The starting design is a 67-residue helical minibinder that lays its second and third helices against a largely helical face of a STAS domain-containing protein from Streptomyces.

Target: MTTSPDAEPHAASPSPGPRRTVRLALTGDLDHDTCGDLLRQVRLALREHEGAEELRLDCGELGAVDSMGLSTLLQIHREACRDGIGFRLDDIGPVLKRLLDLTGTYEHLHASQGPTTAADGQHP

Starting binder: SARELFRQVERAARRLIRRVRRRGGGSPRARIPVEALEDLLEFARARRGNPKALRAIAELFEEDLAQ

The two are predicted to dock like this:
């Protein structure tokens, strides 16, 4: 009566819950004085949330973004992509949106590495 | 003229990096701003064929230099 079918049942149990998302609110200016703190906060948050599938930065209270600030967003995006984590900016204000559009970084930052690809609202 | 725009980006980035290093006095905190600026320069290098993007990036660096 001993039918033990599986010797390695705990190897690949996918998480059945909703998508794991890490959210950080950006507040104040993003520049040479603050970029290091943001990078540290992002790295810590991702370490505290093992198995994160997406990182979302809320820009609703974000102040001015200069060349250093834009550079920092690119660096965070690159680190997330390296780890297979999706990246999104939420609540982008008009000044930042214009900067991202003009530099071509909006499309770059939202080129998902995950399964979500319906970014422009196309119907397929 | 995308080559000329990239040279403009590169020159502005180097000037800004020098200023950050000078003001930071070699401190480890100055390394993070320098690394960030180098990342934007590398992003621009990958877009050497895109004059709109290069112009916008050059203007961003130059505005920071004027501060």
């Amino acid at each position: 009566m001993t039918t033990s079918p599986d010797a390695e049942p705990h190897a690949a149990s996918p998480s059945p819950g909703p998508r794991r998302t890490v959210r950080l609110a950006l507040t104040g200016d993003l520049d040479h004085d603050t970029c290091g703190d943001l990078l540290r906060q992002v790295r810590l948050a991702l370490r505290e949330h093992e198995g994160a599938e997406e990182l979302r930065l809320d820009c609703g209270e974000l102040g001015a973004v200069d060349s250093m600030g834009l550079s920092t967003l690119l660096q965070i995006h690159r680190e997330a992509c390296r780890d297979g984590i999706g990246f999104r900016l939420d609540d982008i204000g008009p000044v930042l949106k214009r900067l991202l559009d003009l530099t071509g970084t909006y499309e770059h930052l939202h080129a998902s590495q995950g399964p979500t690809t319906a970014a422009d609202g196309q119907h397929p | 003229s995308a080559r000329e725009l990239f040279r403009q980006v590169e020159r502005a980035a180097r000037r800004l990096i020098r200023r950050v290093r000078r003001r930071g006095g070699g401190s480890p905190r100055a390394r993070i701003p320098v690394e960030a600026l180098e990342d934007l320069l590398e992003f621009a290098r990958a877009r050497r064929g895109n004059p709109k993007a290069l112009r916008a990036i050059a203007e961003l660096f130059e505005e920071d230099l004027a501060q």

None of these binders was made or tested; all structures and binding effects are predictions.

On binder helix 2, Pro33 and Leu37 rest on target Met68, Ala36 and Leu40 meet target Ser71, Asp39 pairs with target Arg78, and Phe43 lies against target Leu74. On helix 3, Ala53, Ala56 and Ile57 gather around target Thr103, while Leu60, Phe61 and Asp64 surround target Ser67. Mutations are always in the binder, and each design is built from the best design so far.

The first design changes Arg29 to Met, Arg47 to Leu and Ala56 to Glu. Both arginines only graze the target, whereas Ala56 sits against target Leu102 and Thr103. For this variant, binding probably deteriorates sharply, and no reliable bound structure emerges. A carboxylate may fit poorly where a methyl group sat, though the three effects cannot be separated.

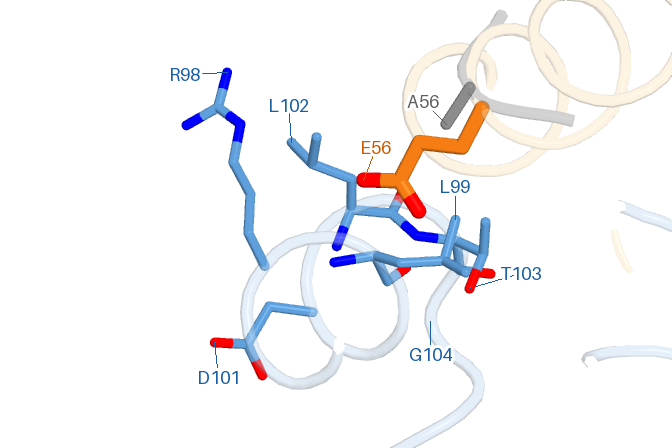
Ala56 to Glu, overlaid on the earlier pose, with the old side chain gray, the new one orange, and target residues including Leu102 and Thr103 blue. Throughout, dashed lines are the polar contacts of just the one model drawn; the text counts only contacts that most of the models share.

Next come Pro33 to Gln, Leu37 to Trp and Asp64 to Gln. Pro33 and Leu37 touch target Met68, and Asp64 hydrogen-bonds to target Ser67. With these mutations, predicted binding comes out much weaker than for the best design so far. The binder's placement is uncertain, but the bulky tryptophan may crowd target Met68.

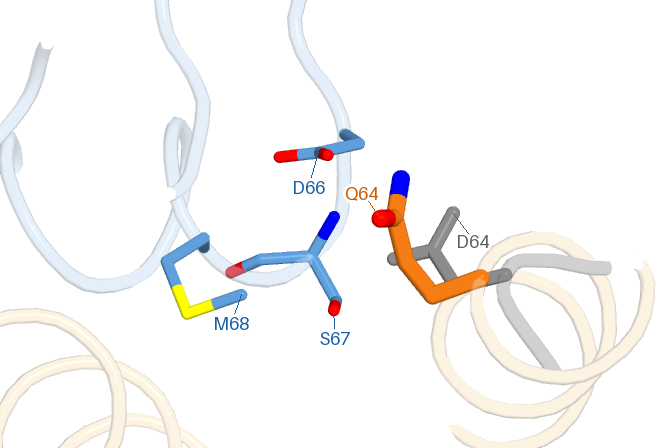
Asp64 to Gln, overlaid on the earlier pose beside target Asp66, Ser67 and Met68.

Another design combines Arg47 to Phe, Ala56 to Arg and Asp64 to Gly. The original residues lie by target His108, Leu102 and Ser67, respectively. The combination makes predicted binding far weaker, leaving no dependable complex. Arginine may be too large for the alanine's place, and glycine gives up side-chain hydrogen bonding while tending to loosen a helix.

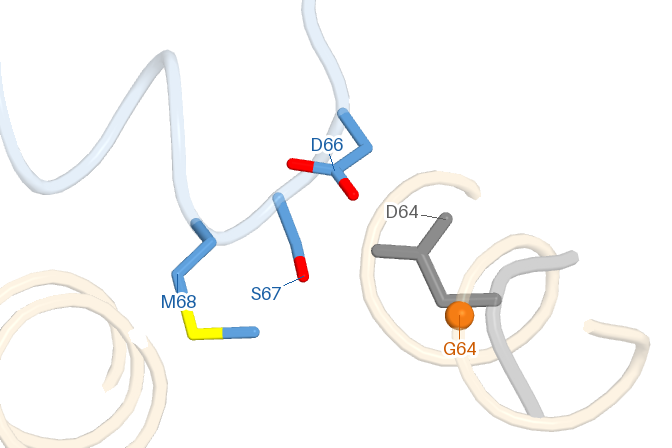
Asp64 to Gly, superimposed on the earlier pose near target Asp66, Ser67 and Met68.

Leu40 to Ser and Phe43 to Ser alter the middle of helix 2. Leu40 contacts target Ser67, Leu70 and Ser71, and Phe43 contacts target Leu74, Thr105 and His108. For the double serine variant, binding probably deteriorates greatly. No clear pose is found, plausibly because two small polar groups cannot cover the target's leucines.

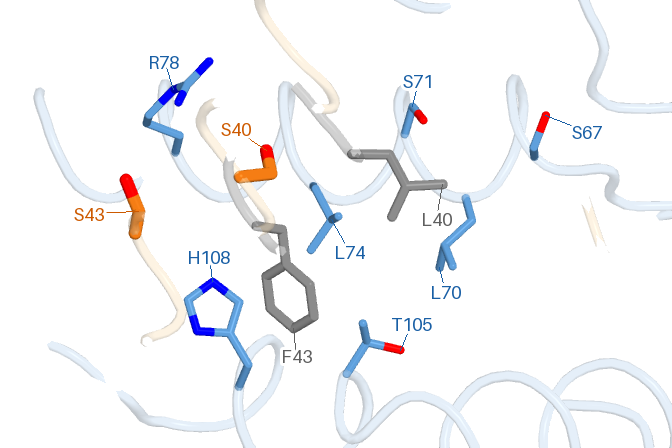
Leu40 to Ser and Phe43 to Ser, overlaid on the earlier pose by target Leu70, Leu74 and His108.

The next design carries Val20 to Lys, Ala56 to Tyr and Phe61 to His. Val20, on helix 1, brushes target Met68, Ala56 meets target Leu102 and Thr103, and Phe61 touches target Ser67. Predicted binding comes out far weaker, with no trustworthy placement. Tyrosine may crowd the interface, and the other mutations put polar groups where hydrophobic ones may support the fold.

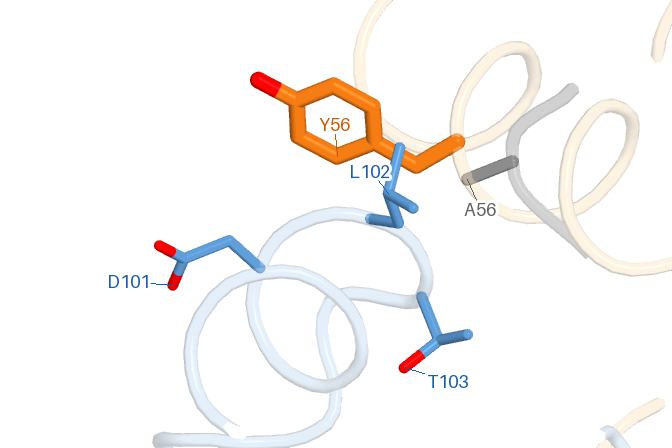
Ala56 to Tyr beside target Asp101, Leu102 and Thr103.

Lys52 to Ser and Leu60 to Pro both fall in helix 3. Lys52 skims target Leu102, while Leu60 nestles among target Asp66, Ser67, Leu70 and Leu99. The pair makes predicted binding much weaker, and the pose is unresolved. Proline lacks the backbone hydrogen a helix needs, so it likely distorts the helix as well as losing the leucine's packing.

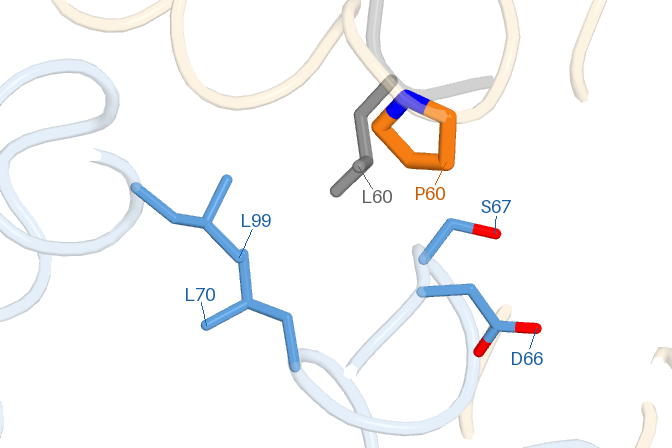
Leu60 to Pro, overlaid on the earlier pose among target Asp66, Ser67, Leu70 and Leu99.

Arg47 to Pro is then paired with Leu60 to Val. Arg47 lightly contacts target Thr103, Gly104 and His108, and Leu60 reaches target Leu70 and Leu99. For this variant, binding probably deteriorates severely. There is no reliable structure to inspect, but valine may be too short, and proline may disturb helix 2.

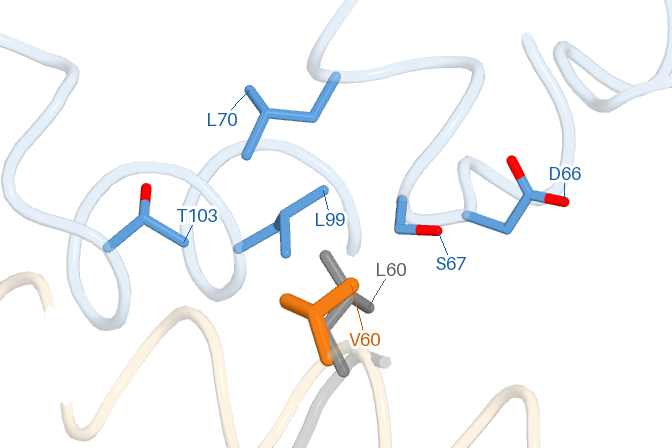
Leu60 to Val near target Ser67, Leu70 and Leu99.

The following design has Ile32 to Arg, Asp39 to Asn and Leu60 to Ile. Ile32 grazes target Gly36 and Leu39, Asp39 forms a salt bridge with target Arg78, and Leu60 touches target Leu70 and Leu99. Predicted binding comes out weaker than for the best design so far. Arg32 finds no lasting partner, Asn39 holds target Arg78 by a hydrogen bond only, and Ile60 loses target Leu70. Both the missing charge pair and the altered branching at position 60 could contribute.

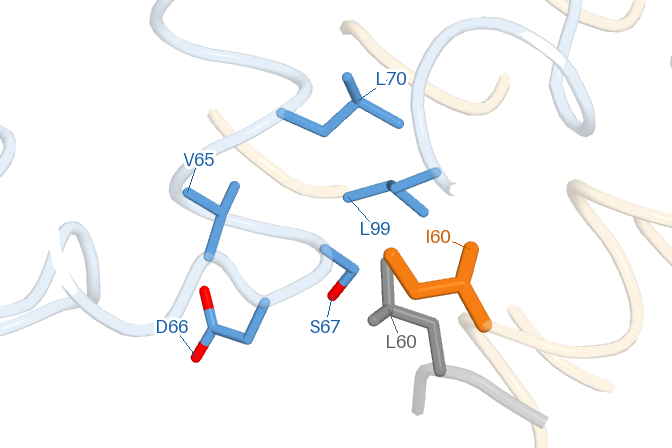
Leu60 to Ile among target Asp66, Ser67, Leu70 and Leu99.

Leu37 to Arg and Leu40 to Phe replace one leucine lying on target Met68 and another on target Ser67, Leu70 and Ser71. Together they make predicted binding far weaker, with no convincing bound arrangement. A charge beside the methionine may be unfavorable, and the rigid ring may not fit.

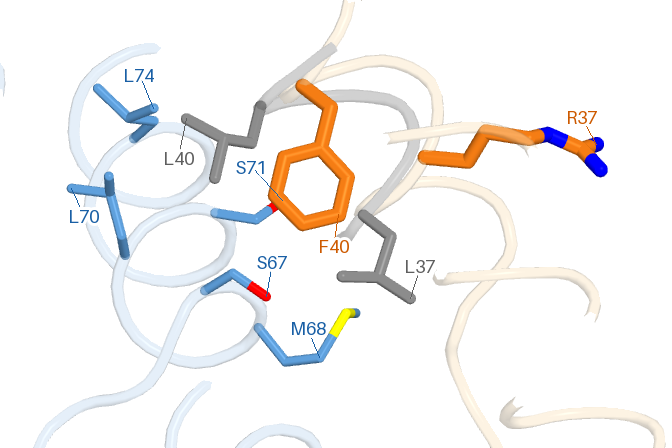
Leu37 to Arg and Leu40 to Phe by target Met68, Leu70 and Ser71.

Asp39 to Glu and Leu40 to Gln change the partner of target Arg78 and the leucine over target Leu70. For this variant, binding probably stays about the same, so neither mutation is kept. Glu39 retains the salt bridge and adds packing against target Leu74 and Gln75, while Gln40 touches target Ser71 and Leu74. Elsewhere, binder Glu35 pairs with target Arg43, and binder Arg47 hydrogen-bonds to target His108. Such gains may offset the loss of the leucine.

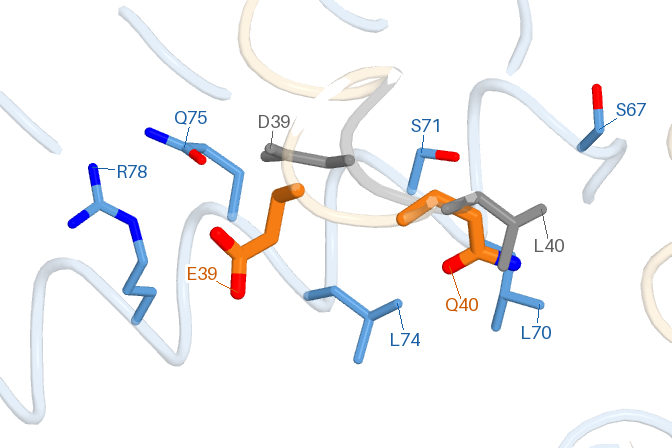
Asp39 to Glu and Leu40 to Gln near target Ser71, Leu74 and Arg78.

Next are Asp39 to Thr, Phe43 to Ile and Lys52 to His. Asp39 pairs with target Arg78, Phe43 covers target Leu74 and His108, and Lys52 just reaches target Leu102. Predicted binding comes out weaker. Thr39 hydrogen-bonds to target Arg78, Ile43 keeps the ring's neighbors, and His52 has no consistent contact. Binder Ala53 leaves target Thr103, and Asp64 loses its bond to the backbone of target Ser67. The lost salt bridge and a shift in seating are plausible causes.

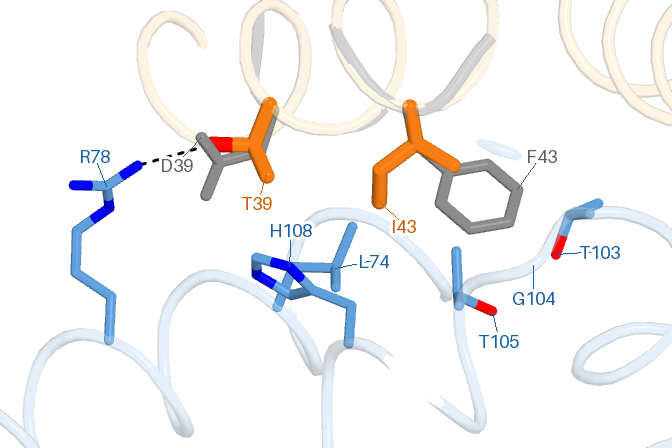
Phe43 to Ile and Asp39 to Thr by target Leu74, Arg78 and His108, with the old binder overlaid on the new pose.

Pro33 to Phe and Asp39 to Tyr place aromatic rings at positions that touch target Met68 and Arg78, respectively. They make essentially no difference to predicted binding, and the starting design remains the best so far. Phe33 contacts target His32, Cys35 and Met68, and Tyr39 lies along target Leu74, Gln75 and Arg78. Added packing can apparently compensate for the salt bridge.

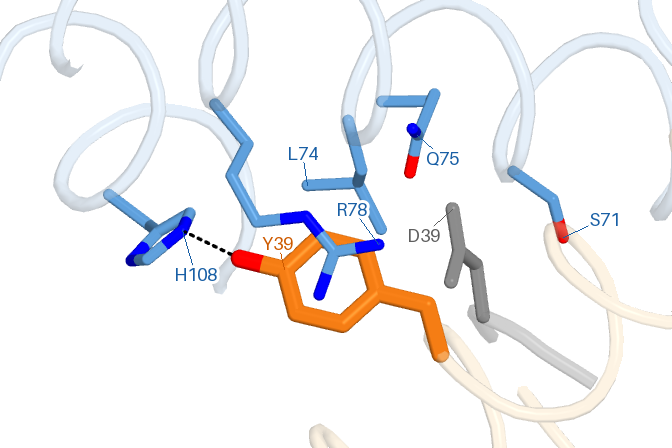
Asp39 to Tyr beside target Leu74, Gln75 and Arg78.

Another design joins Arg29 to Asp with Asp64 to Ser. Arg29 brushes target Asp37, and Asp64 hydrogen-bonds to target Ser67 close to the negative charge of target Asp66. For this variant, binding probably improves greatly, and both mutations are carried forward. Ser64 hydrogen-bonds to target Asp66 and Ser67, while binder Pro28 and Asp29 make backbone hydrogen bonds to target Arg43. Binder Leu16 and Val20 replace Pro33 on target Met68, and Ala53 and Ala56 leave target Thr103. Relief of charge repulsion is a likely contributor, although neither mutation is tried alone. Gln and Gly also removed the charge at position 64, so either serine's small hydroxyl matters or the accompanying mutations made the difference.

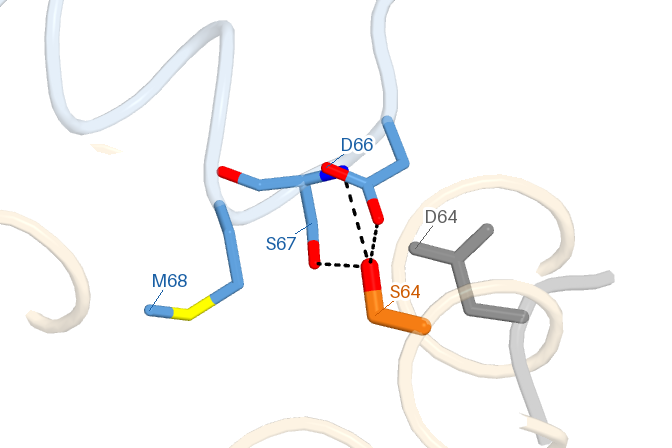
Asp64 to Ser beside target Asp66, Ser67 and Met68.

Onto this background come Pro33 to Gln, Lys52 to Arg and Phe61 to Leu. Here Pro33 touches target Gln75, Lys52 has no regular partner, and Phe61 meets target Ser67. Predicted binding comes out stronger than for the best design so far, and all three are kept. Gln33 hydrogen-bonds to the backbone of target His32 and rests on target Cys35 and Met68. Arg52 grazes target Leu102, and Leu61 still meets target Ser67. Binder Ala53 and Ala56 regain target Thr103, while the recent Leu16, Val20 and Pro28 contacts disappear. The glutamine's new bond is a plausible but unproven source of the gain, and its earlier poor showing may reflect the mutations alongside it.

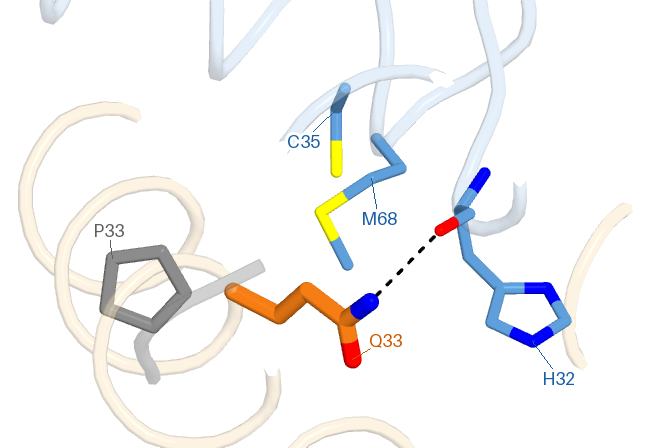
Pro33 to Gln by target His32, Cys35 and Met68, with the old binder overlaid on the new pose.

Leu37 to Gln, Ala56 to Ile and Leu60 to Tyr follow. Leu37 lies on target Met68, Ala56 on target Leu102 and Thr103, and Leu60 on target Leu70 and Leu99. These mutations make predicted binding much weaker, with no settled pose. The two larger side chains may push helix 3 away from the target.

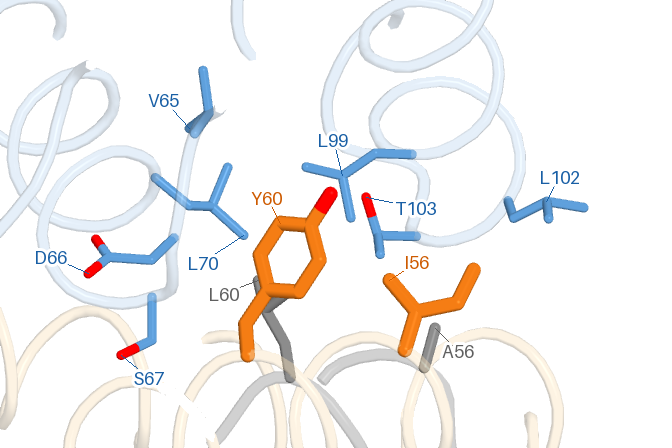
Leu60 to Tyr and Ala56 to Ile near target Leu70, Leu99, Leu102 and Thr103.

Leu60 to Tyr is also combined with Asp29 to Gln. Leu60 has the same neighbors, and Asp29 now forms a salt bridge with target Arg40. For this variant, binding probably deteriorates steeply, and the binder cannot be placed reliably. Tyrosine may be too large for the leucine's niche, though losing the salt bridge could also matter.

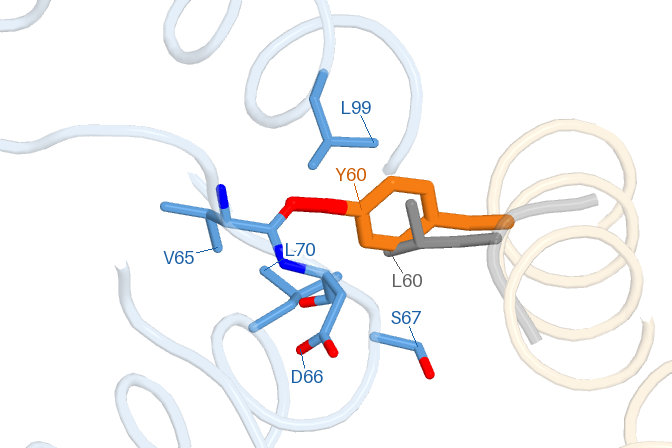
Leu60 to Tyr among target Asp66, Ser67, Leu70 and Leu99.

A further design has Ala36 to Gln, Arg47 to Asn and Ser64 to Thr. Ala36 sits against target Ser71 and Gln75, Arg47 skims target His108, and Ser64 hydrogen-bonds to target Ser67. Predicted binding comes out far weaker than for the best design so far. Yet Gln36 adds hydrogen bonds to target Thr72 and Gln75, and Thr64 still bonds to target Ser67. Asn47 has no stable contact and binder Ile32 leaves target Leu39, but these small losses do not readily explain so large a drop.

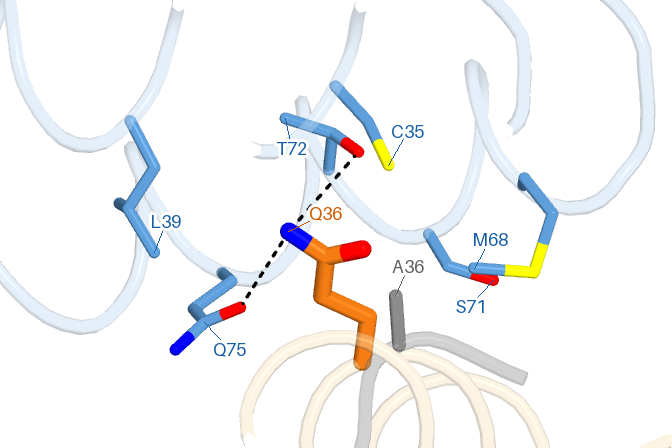
Ala36 to Gln near target Cys35, Ser71, Thr72 and Gln75.

The best design overall carries Arg29 to Asp, Pro33 to Gln, Lys52 to Arg, Phe61 to Leu and Asp64 to Ser. It is predicted to bind far better than the starting design, through a confidently modelled interface.

Final binder: SARELFRQVERAARRLIRRVRRRGGGSPDARIQVEALEDLLEFARARRGNPRALRAIAELLEESLAQ

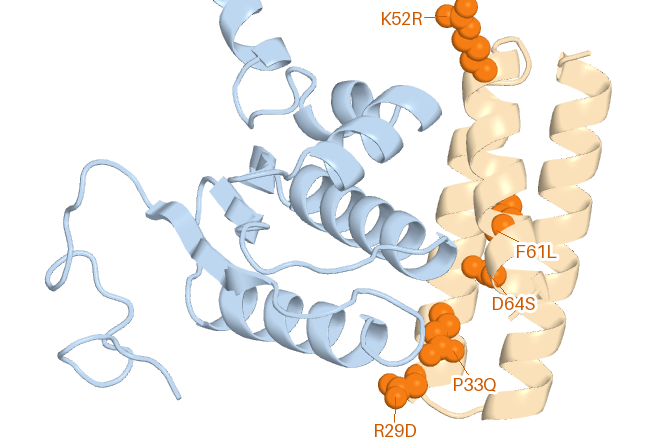
The final complex, with the target pale blue, the binder pale orange and the side chains that differ from the start as orange spheres.

For this target, the predictions favor a hydrophobic center on the binder: Leu37 on target Met68, Leu40 and Phe43 around target Leu74, Leu60 against target Leu70 and Leu99, and a small Ala56 against target Leu102 and Thr103. Around it they favor well-matched polar groups: a small, neutral Ser64 by target Asp66 and Ser67, Gln33 reaching the backbone of target His32, and Asp29 near target Arg40. Binder position 39, facing target Arg78, appears to accept either an acid or a tyrosine with added packing, and Gln40 is tolerated alongside Glu39.

The predictions disfavor enlarging Ala56, replacing Leu60 or Leu37, shrinking Leu40 and Phe43 together, and introducing prolines into the contact helices. Every design that replaces Arg47 also fares badly, despite its light contacts. Because the mutations always come in groups, each of these preferences is an inference from combinations.